# Engineering a nanobody against dihydroneopterin triphosphate diphosphatase

The target is dihydroneopterin triphosphate diphosphatase from Pseudomonadota.

Target sequence: MLKRPVSVLVVIITETGDAAIMQRADDDQFWQSVTGSVESGEDIESAAIRELAEETGLTPKMGRWINMNHSVCYTIRPQWRHRYPSGVVTNTEHWFALVLPKTVPLKLAPLEHLDYRWLTASQAQSQCSSASNAKAIQRLLDSM

Starting nanobody, numbered sequentially along the chain: EVQLVESGGGLVQAGGSLRLSCVASGITLDDFAMAWYRQPPGNERDWVATIIGDHIGYADSVKGRFTVSRDNAKNTLYLQMNSLEPEDTATYYCWDIIRKIWGQGTLVTVSS

In silico complex, binder last:
Amino acid sequence: MLKRPVSVLVVIITETGDAAIMQRADDDQFWQSVTGSVESGEDIESAAIRELAEETGLTPKMGRWINMNHSVCYTIRPQWRHRYPSGVVTNTEHWFALVLPKTVPLKLAPLEHLDYRWLTASQAQSQCSSASNAKAIQRLLDSM
Amino acid sequence: EVQLVESGGGLVQAGGSLRLSCVASGITLDDFAMAWYRQPPGNERDWVATIIGDHIGYADSVKGRFTVSRDNAKNTLYLQMNSLEPEDTATYYCWDIIRKIWGQGTLVTVSS
């Protein structure tokens, strides 16, 4: 199944300033917040809530759920382009956050992520592997 | 152990209605994060609807015709399907999003 070029990013942070990032199973050097494609017919916020639950076991009522009302468009890396319909070269990523009272254990999806870390938000920002992810963390911090 | 059992499928004429049930065991009420998927004959599983806490989402192809609800006391998820069309013919599955457990499925056949 080819991916739609619309995705979500969910930053997970605590009121005490810790953020979670997860190690990708298909690239063990790549660390990220929750991310995933929007399904056919799925609204964007529904996708963000679904991906959060699938990848971490967390749900919005565990904290303060935030639609950041922001998206970025980026060029799909050449090695991933085959997963998209022909002629698709960019993806639009929509940003959300979940702010928890404190750190909690995550229930990872093992086929997607191998491990996770709770780090200070500054450390998470520097250790996540994508520029858009780092910018999303910074944008959330600026609004807090 | 979490187990999911679907029921309520069957043969129905176009325009008709069916109500599917998915009975879950081993789940506490407030942790319920569930979805309905369907697999048309010879095709991949397609997302139909999601219920996570108070949030409910629907695929465009079923909006206005299908309704998800749940009875937390019975650990049961429902899919009310109205105005059924032949294109709704599929095996319907419930999915525990967090625990990654599929039910066995229930077949819905919509005749023209």

All structures and binding outcomes described here are computational predictions, not measurements.

1. With the starting nanobody as the baseline, the first variant changes isoleucine 98 to serine. This CDR3 isoleucine rests against the target's Gly57. The change is predicted to diminish binding. Serine only grazes target Ala53, probably because it is too short to cover the same surface.

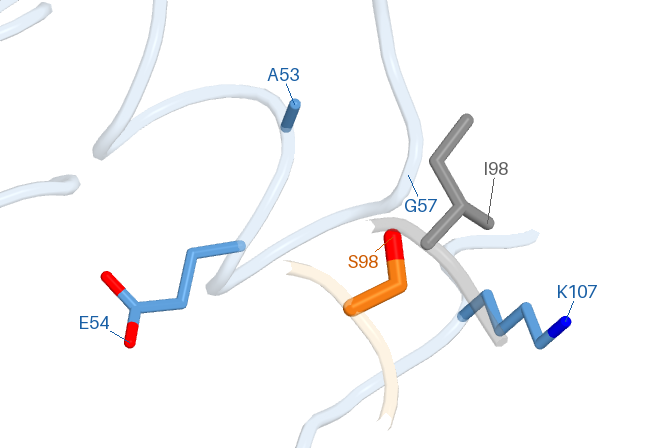
Isoleucine 98 (gray) to serine (orange), with target Ala53, Glu54, Gly57 and Lys107 in blue. Only one of the repeated predictions is pictured each time, with dashes for its possible hydrogen bonds; the text goes by what most predictions agree on, which may be fewer bonds.

2. In CDR2, histidine 55 to tryptophan replaces a residue that hydrogen-bonds to target Ser46 and packs against Ser46 and Ile49. Predicted binding is much weaker. Tryptophan touches both helix residues but lacks the hydrogen bond, suggesting that a larger ring cannot make up for that polar contact.

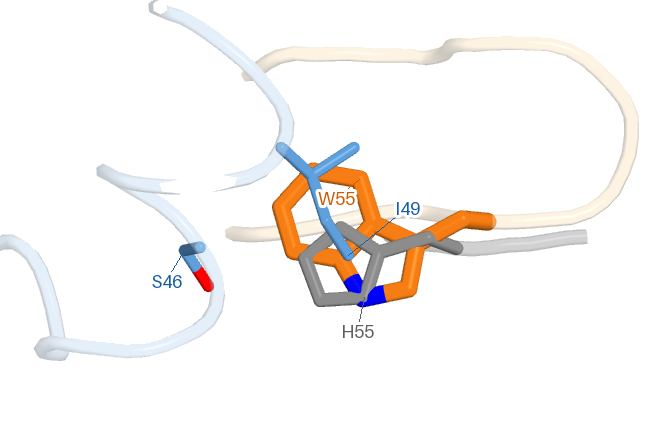
Histidine 55 to tryptophan, beside target Ser46 and Ile49.

3. The nanobody's own Gly57, in CDR2, lightly brushes target Ser46. Changing glycine 57 to histidine is expected to reduce affinity sharply. The variant cannot be placed reliably on the target, so there are no contacts to explain the result.

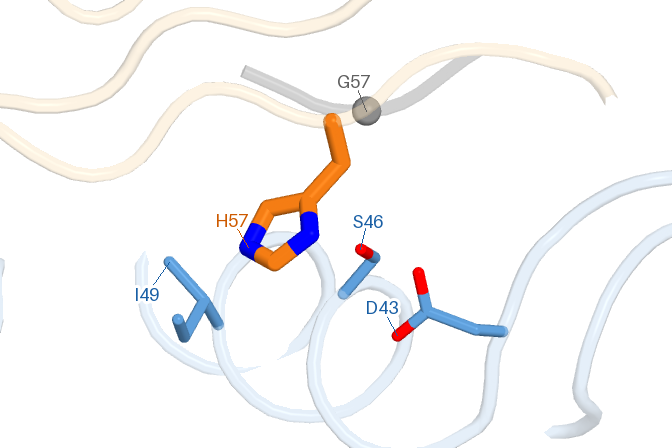
Glycine 57 to histidine, with target Asp43, Ser46 and Ile49.

4. Isoleucine 52 to valine shortens a CDR2 side chain that lies against target Ile49, Arg50 and Thr59. The change is predicted to improve binding and joins the baseline. Valine keeps the Ile49 and Thr59 contacts and gives up Arg50, while nanobody Ile98 gains a contact with target Ala53. Removing one carbon may let the nanobody settle more closely on the helix.

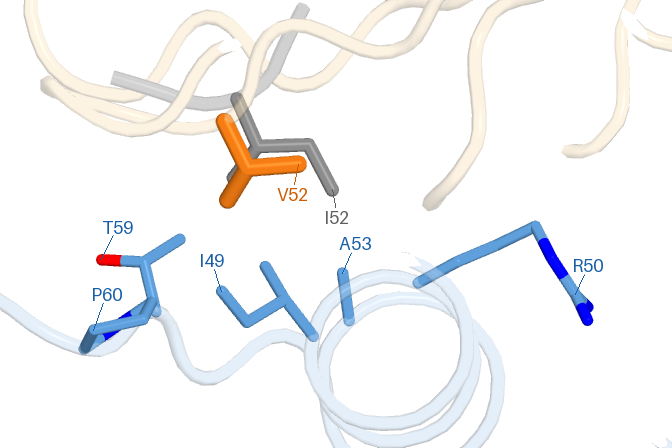
Isoleucine 52 to valine, among target Ile49, Arg50, Ala53 and Thr59.

5. Aspartate 31 to valine alters a CDR1 residue at the very edge of contact with target Lys61. Predicted binding is weaker. Valine makes no consistent contact with the target, and the likely cost is a lost attraction between the negative aspartate and the positive lysine.

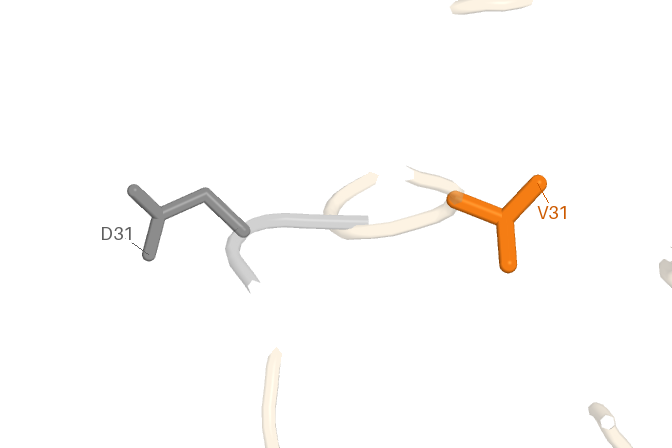
Aspartate 31 to valine, with the old nanobody overlaid on the new pose and no target residue near enough to draw.

6. Glycine 53 to aspartate adds a side chain at a CDR2 position with no stable target contact. This is predicted to boost binding, and the variant becomes the baseline. Asp53 hydrogen-bonds to target Thr59 and the backbone of Lys61, and also packs against that lysine. A short polar group appears to reach partners that glycine leaves unused.

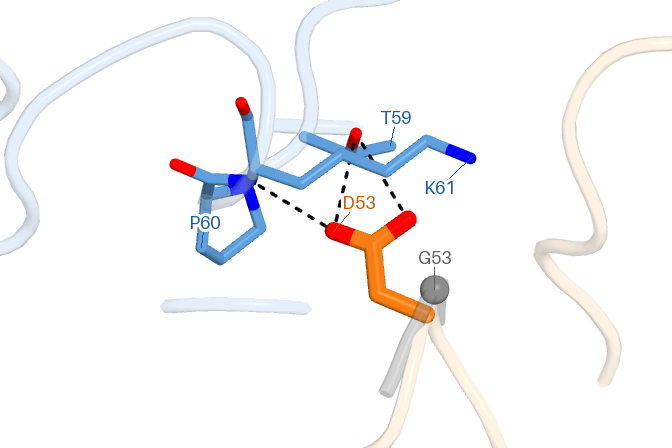
Glycine 53 to aspartate, next to target Thr59, Pro60 and Lys61.

7. Glycine 57 to aspartate introduces the same side chain where the nanobody just skims target Asp43 and Ser46. The change is predicted to impair binding severely. Aspartate hydrogen-bonds to Ser46 and the Asp43 backbone, but nanobody Trp47 loses its contact with target Gly41. Making room for a side chain may disturb the surrounding fit more than the new bonds can repay.

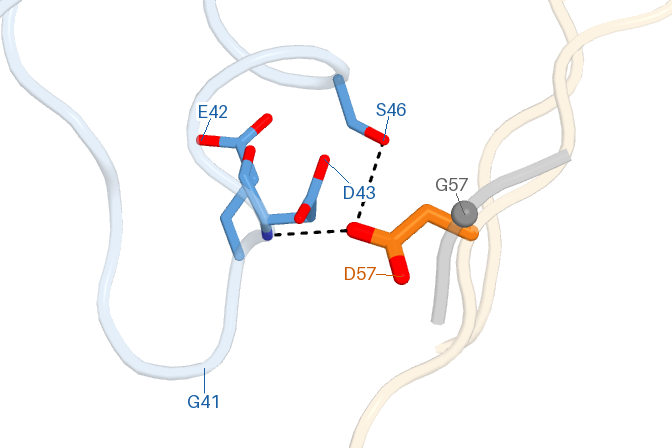
Glycine 57 to aspartate, with target Gly41, Glu42, Asp43 and Ser46.

8. Histidine 55 to glutamine puts a flexible amide in place of the ring that bonds to target Ser46 and leans on Ile49. The variant is expected to have reduced affinity. Glutamine retains only Ile49, although nanobody Lys100 gains packing against target Glu54. The loss of Ser46 is the probable cause.

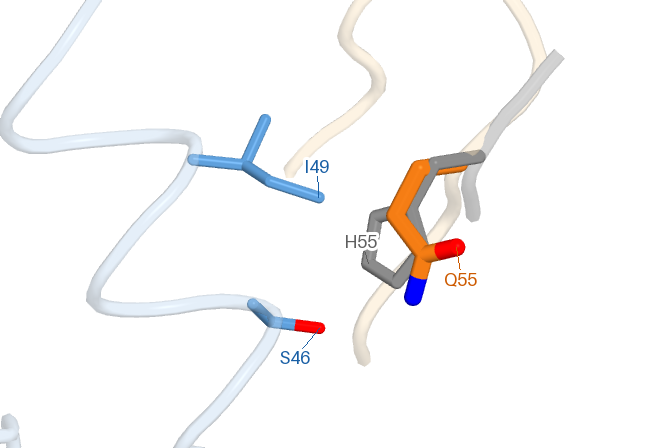
Histidine 55 to glutamine, near target Ser46 and Ile49.

9. In CDR3, Lys100 hydrogen-bonds to the backbone of target Glu54 and touches Ala109. Changing lysine 100 to histidine is expected to enhance affinity, and the change is carried forward. Histidine preserves both contacts and also packs against Glu54, as nanobody Trp95 now does. The compact ring seems to allow a closer fit around this glutamate.

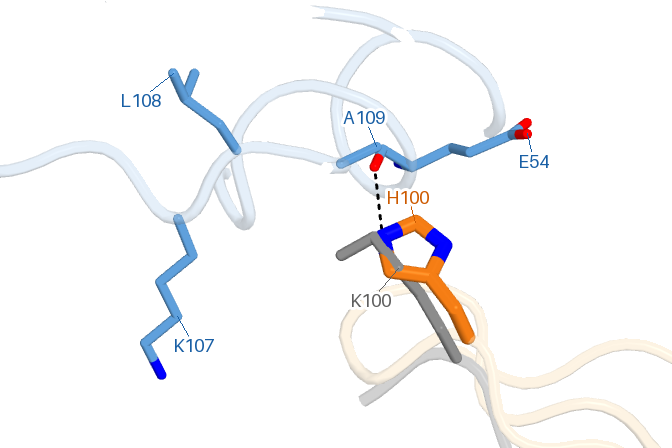
Lysine 100 to histidine, with target Glu54, Lys107, Leu108 and Ala109.

10. Tryptophan 95 to phenylalanine shrinks a CDR3 ring that lies on target Arg50 and Glu54. Predicted binding is weaker. Phenylalanine has no lasting target contact, and in the nanobody framework Tyr37 loses its hold on target Glu39 and Trp47 its contact with Gly41. The larger ring probably both reaches the helix and helps position the framework.

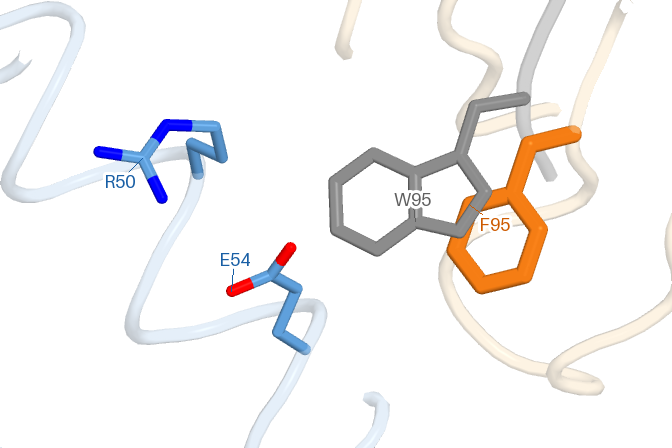
Tryptophan 95 to phenylalanine, facing target Arg50 and Glu54.

11. Histidine 55 to tyrosine places another polar ring at the nanobody's contact with target Ser46 and Ile49. Predicted binding is essentially unchanged, and the baseline keeps histidine. Tyrosine preserves the packing and the Ser46 hydrogen bond, adds bonds to target Asp43 and the Ser46 backbone, and touches Glu45. Bonding to Ser46 may be what separates it from tryptophan and glutamine, while the extra contacts bring no evident gain.

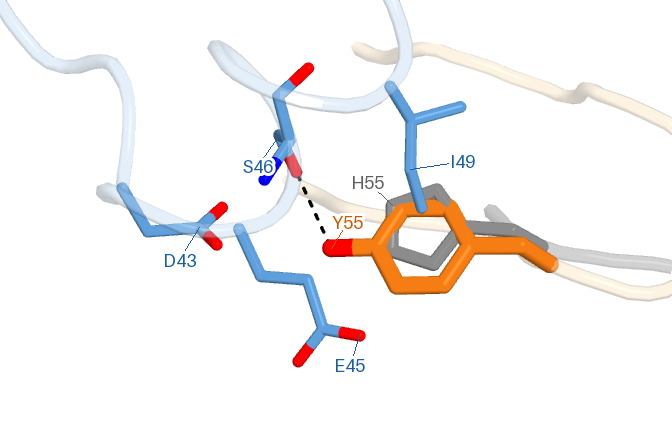
Histidine 55 to tyrosine, among target Asp43, Glu45, Ser46 and Ile49.

12. Histidine 100 to arginine replaces the nanobody ring that bonds to the backbone of target Glu54 and packs against Glu54 and Ala109. The change is predicted to diminish binding. Arginine keeps Ala109 and forms salt bridges with target Glu54 and Glu112, but the backbone bond disappears, and neither it nor nanobody Trp95 packs against Glu54. Close fit apparently matters more here than charge pairing.

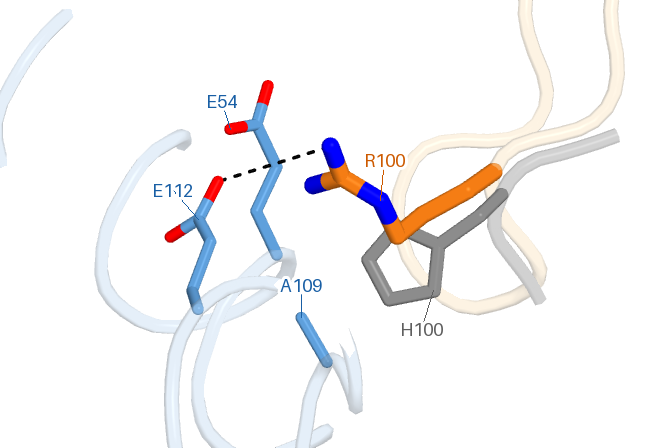
Histidine 100 to arginine, with target Glu54, Ala109 and Glu112.

13. Isoleucine 97 to aspartate puts a charge at a CDR3 position that covers target Arg50, Ala53 and Glu54. Predicted binding is far weaker. Aspartate bonds to the Glu54 backbone but sits close to that residue's negative charge. Nanobody Thr50 gains a contact with target Arg50, while Tyr37 and Trp47 lose theirs with target Glu39 and Gly41, respectively. Repulsion and lost nonpolar packing probably both contribute.

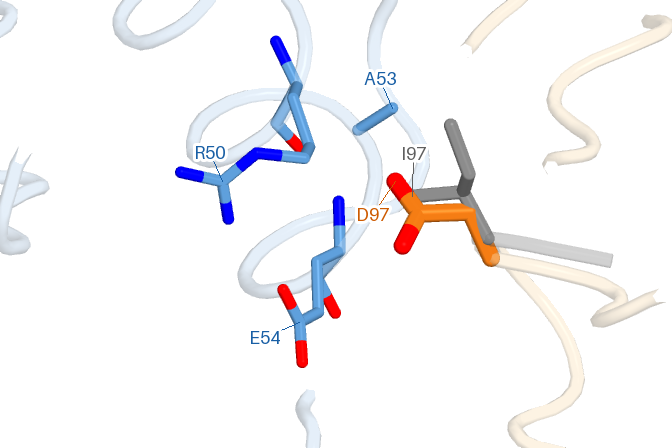
Isoleucine 97 to aspartate, against target Arg50, Ala53 and Glu54.

14. Glycine 57 to histidine recurs on the current baseline, where this nanobody glycine makes only glancing contact with target Asp43 and Ser46. The change is expected to reduce affinity. His57 bonds to Asp43 and packs against target Glu45 and Ser46. Nearby, nanobody His55 gains a contact with target Pro60 but loses its Ser46 hydrogen bond, suggesting that the added ring displaces it.

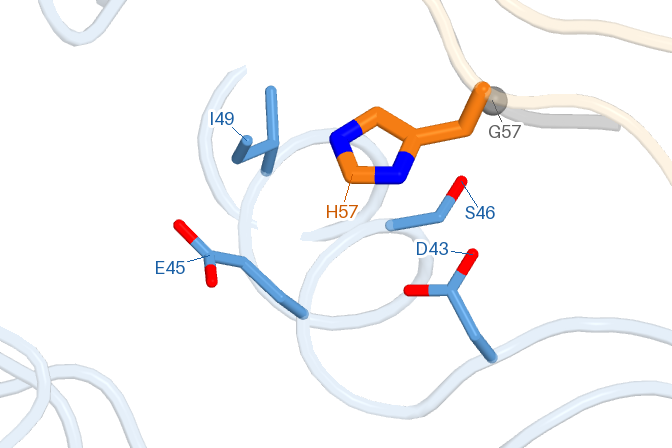
Glycine 57 to histidine, beside target Asp43, Glu45, Ser46 and Ile49.

15. Glycine 57 to arginine brings a long, positive side chain to the same spot beside target Asp43 and Ser46. This is predicted to impair binding greatly. Arginine forms a salt bridge with Asp43 and touches Ser46, yet nanobody His55 again loses its hydrogen bond. Acidic, aromatic and basic replacements all fare poorly, which points to limited space or a backbone shape that needs glycine.

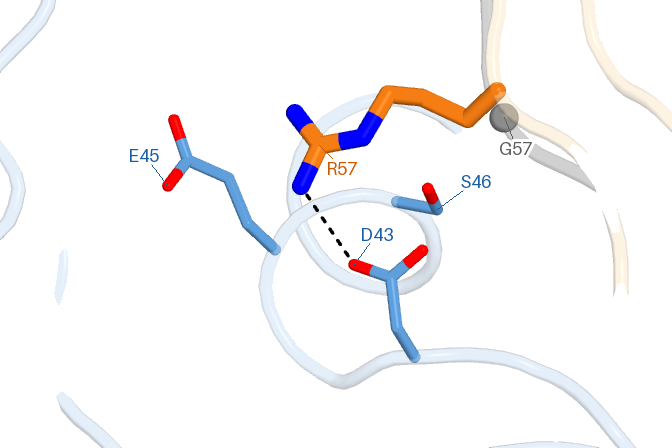
Glycine 57 to arginine, near target Asp43, Glu45 and Ser46.

16. Aspartate 53 to serine trims the nanobody residue that packs against target Thr59 and Lys61 and hydrogen-bonds to both. Predicted binding is about the same, so aspartate stays. Serine keeps only the packing against Lys61. Neither the charge nor those hydrogen bonds therefore seem essential, and a small polar side chain touching Lys61 may be enough.

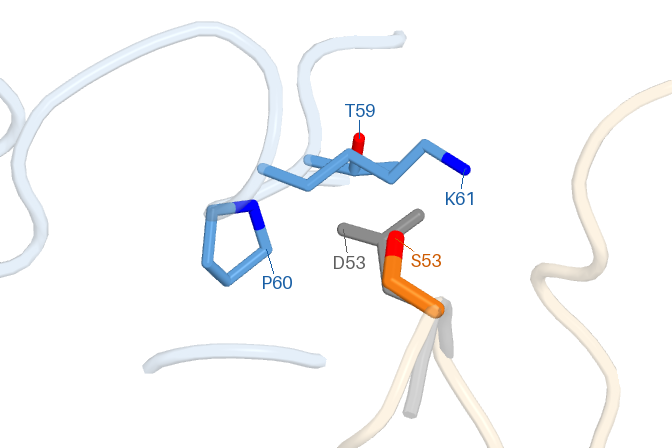
Aspartate 53 to serine, with target Thr59, Pro60 and Lys61.

17. Histidine 55 to glutamine is repeated, now with His100 in the baseline and His55 still bonded to target Ser46 and resting on Ile49. The change is predicted to diminish binding. Glutamine merely grazes target Ile49 and Pro60, supporting the inference that this position needs to engage Ser46.

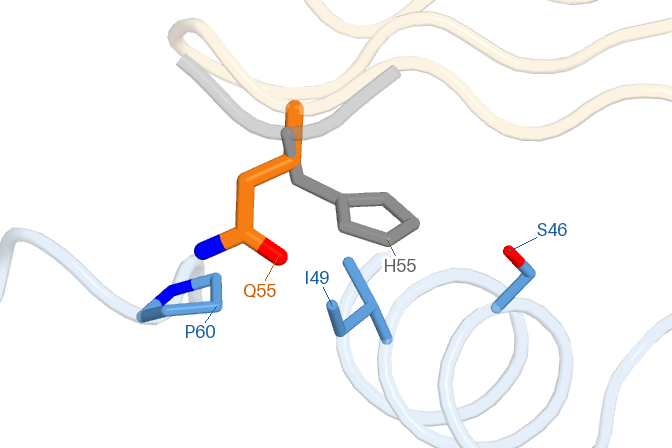
Histidine 55 to glutamine, with target Ser46, Ile49 and Pro60.

18. Aspartate 53 to leucine substitutes a nonpolar side chain of similar shape where the nanobody bonds to target Thr59 and the Lys61 backbone. Predicted binding is much weaker. Leucine packs against both residues without hydrogen bonding. Since serine loses the same bonds at no apparent cost, the likelier problem is hydrophobic bulk covering polar groups that would otherwise meet water.

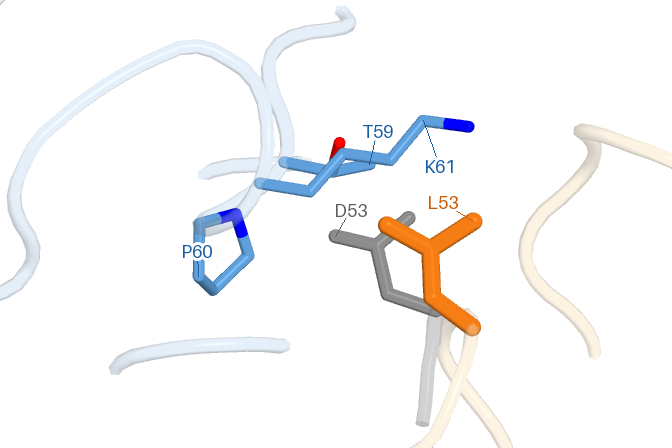
Aspartate 53 to leucine, beside target Thr59, Pro60 and Lys61.

The best design overall is variant 9, which combines isoleucine 52 to valine, glycine 53 to aspartate and lysine 100 to histidine. Its predicted binding is much stronger than that of the starting nanobody, and its interface is modelled with confidence.

Final sequence: EVQLVESGGGLVQAGGSLRLSCVASGITLDDFAMAWYRQPPGNERDWVATIVDDHIGYADSVKGRFTVSRDNAKNTLYLQMNSLEPEDTATYYCWDIIRHIWGQGTLVTVSS

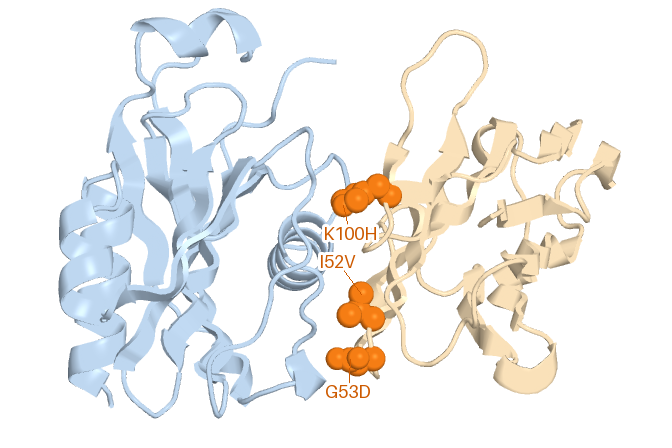
The whole final complex, with the target pale blue, the nanobody pale orange and the changed side chains as orange spheres.

The predictions favor a binder that fits closely along the target helix from Ser46 to Glu54. In CDR3, that means a large aromatic Trp95, nonpolar Ile97 and Ile98, and a compact His100 bonded to the backbone of target Glu54. In CDR2, they favor a small hydrophobic Val52, a short polar aspartate or serine at 53, a histidine or tyrosine at 55 that hydrogen-bonds to target Ser46, and glycine at 57.

Around this core, nanobody Asp31 forms a salt bridge with target Lys61 in the final model and is preferred to valine. Framework residues Tyr37, Glu44, Trp47 and Asp60 also contact the target, mainly at Met1 and the loop from Glu39 to Glu42, though no variant tests them directly.

The predictions disfavor a side chain at binder position 57, hydrophobic bulk at 53, negative charge at 97, smaller residues at 95 or 98, and replacements at 55 that give up the hydrogen bond. New salt bridges or hydrogen bonds appear not to help when they disturb the fit of neighboring residues.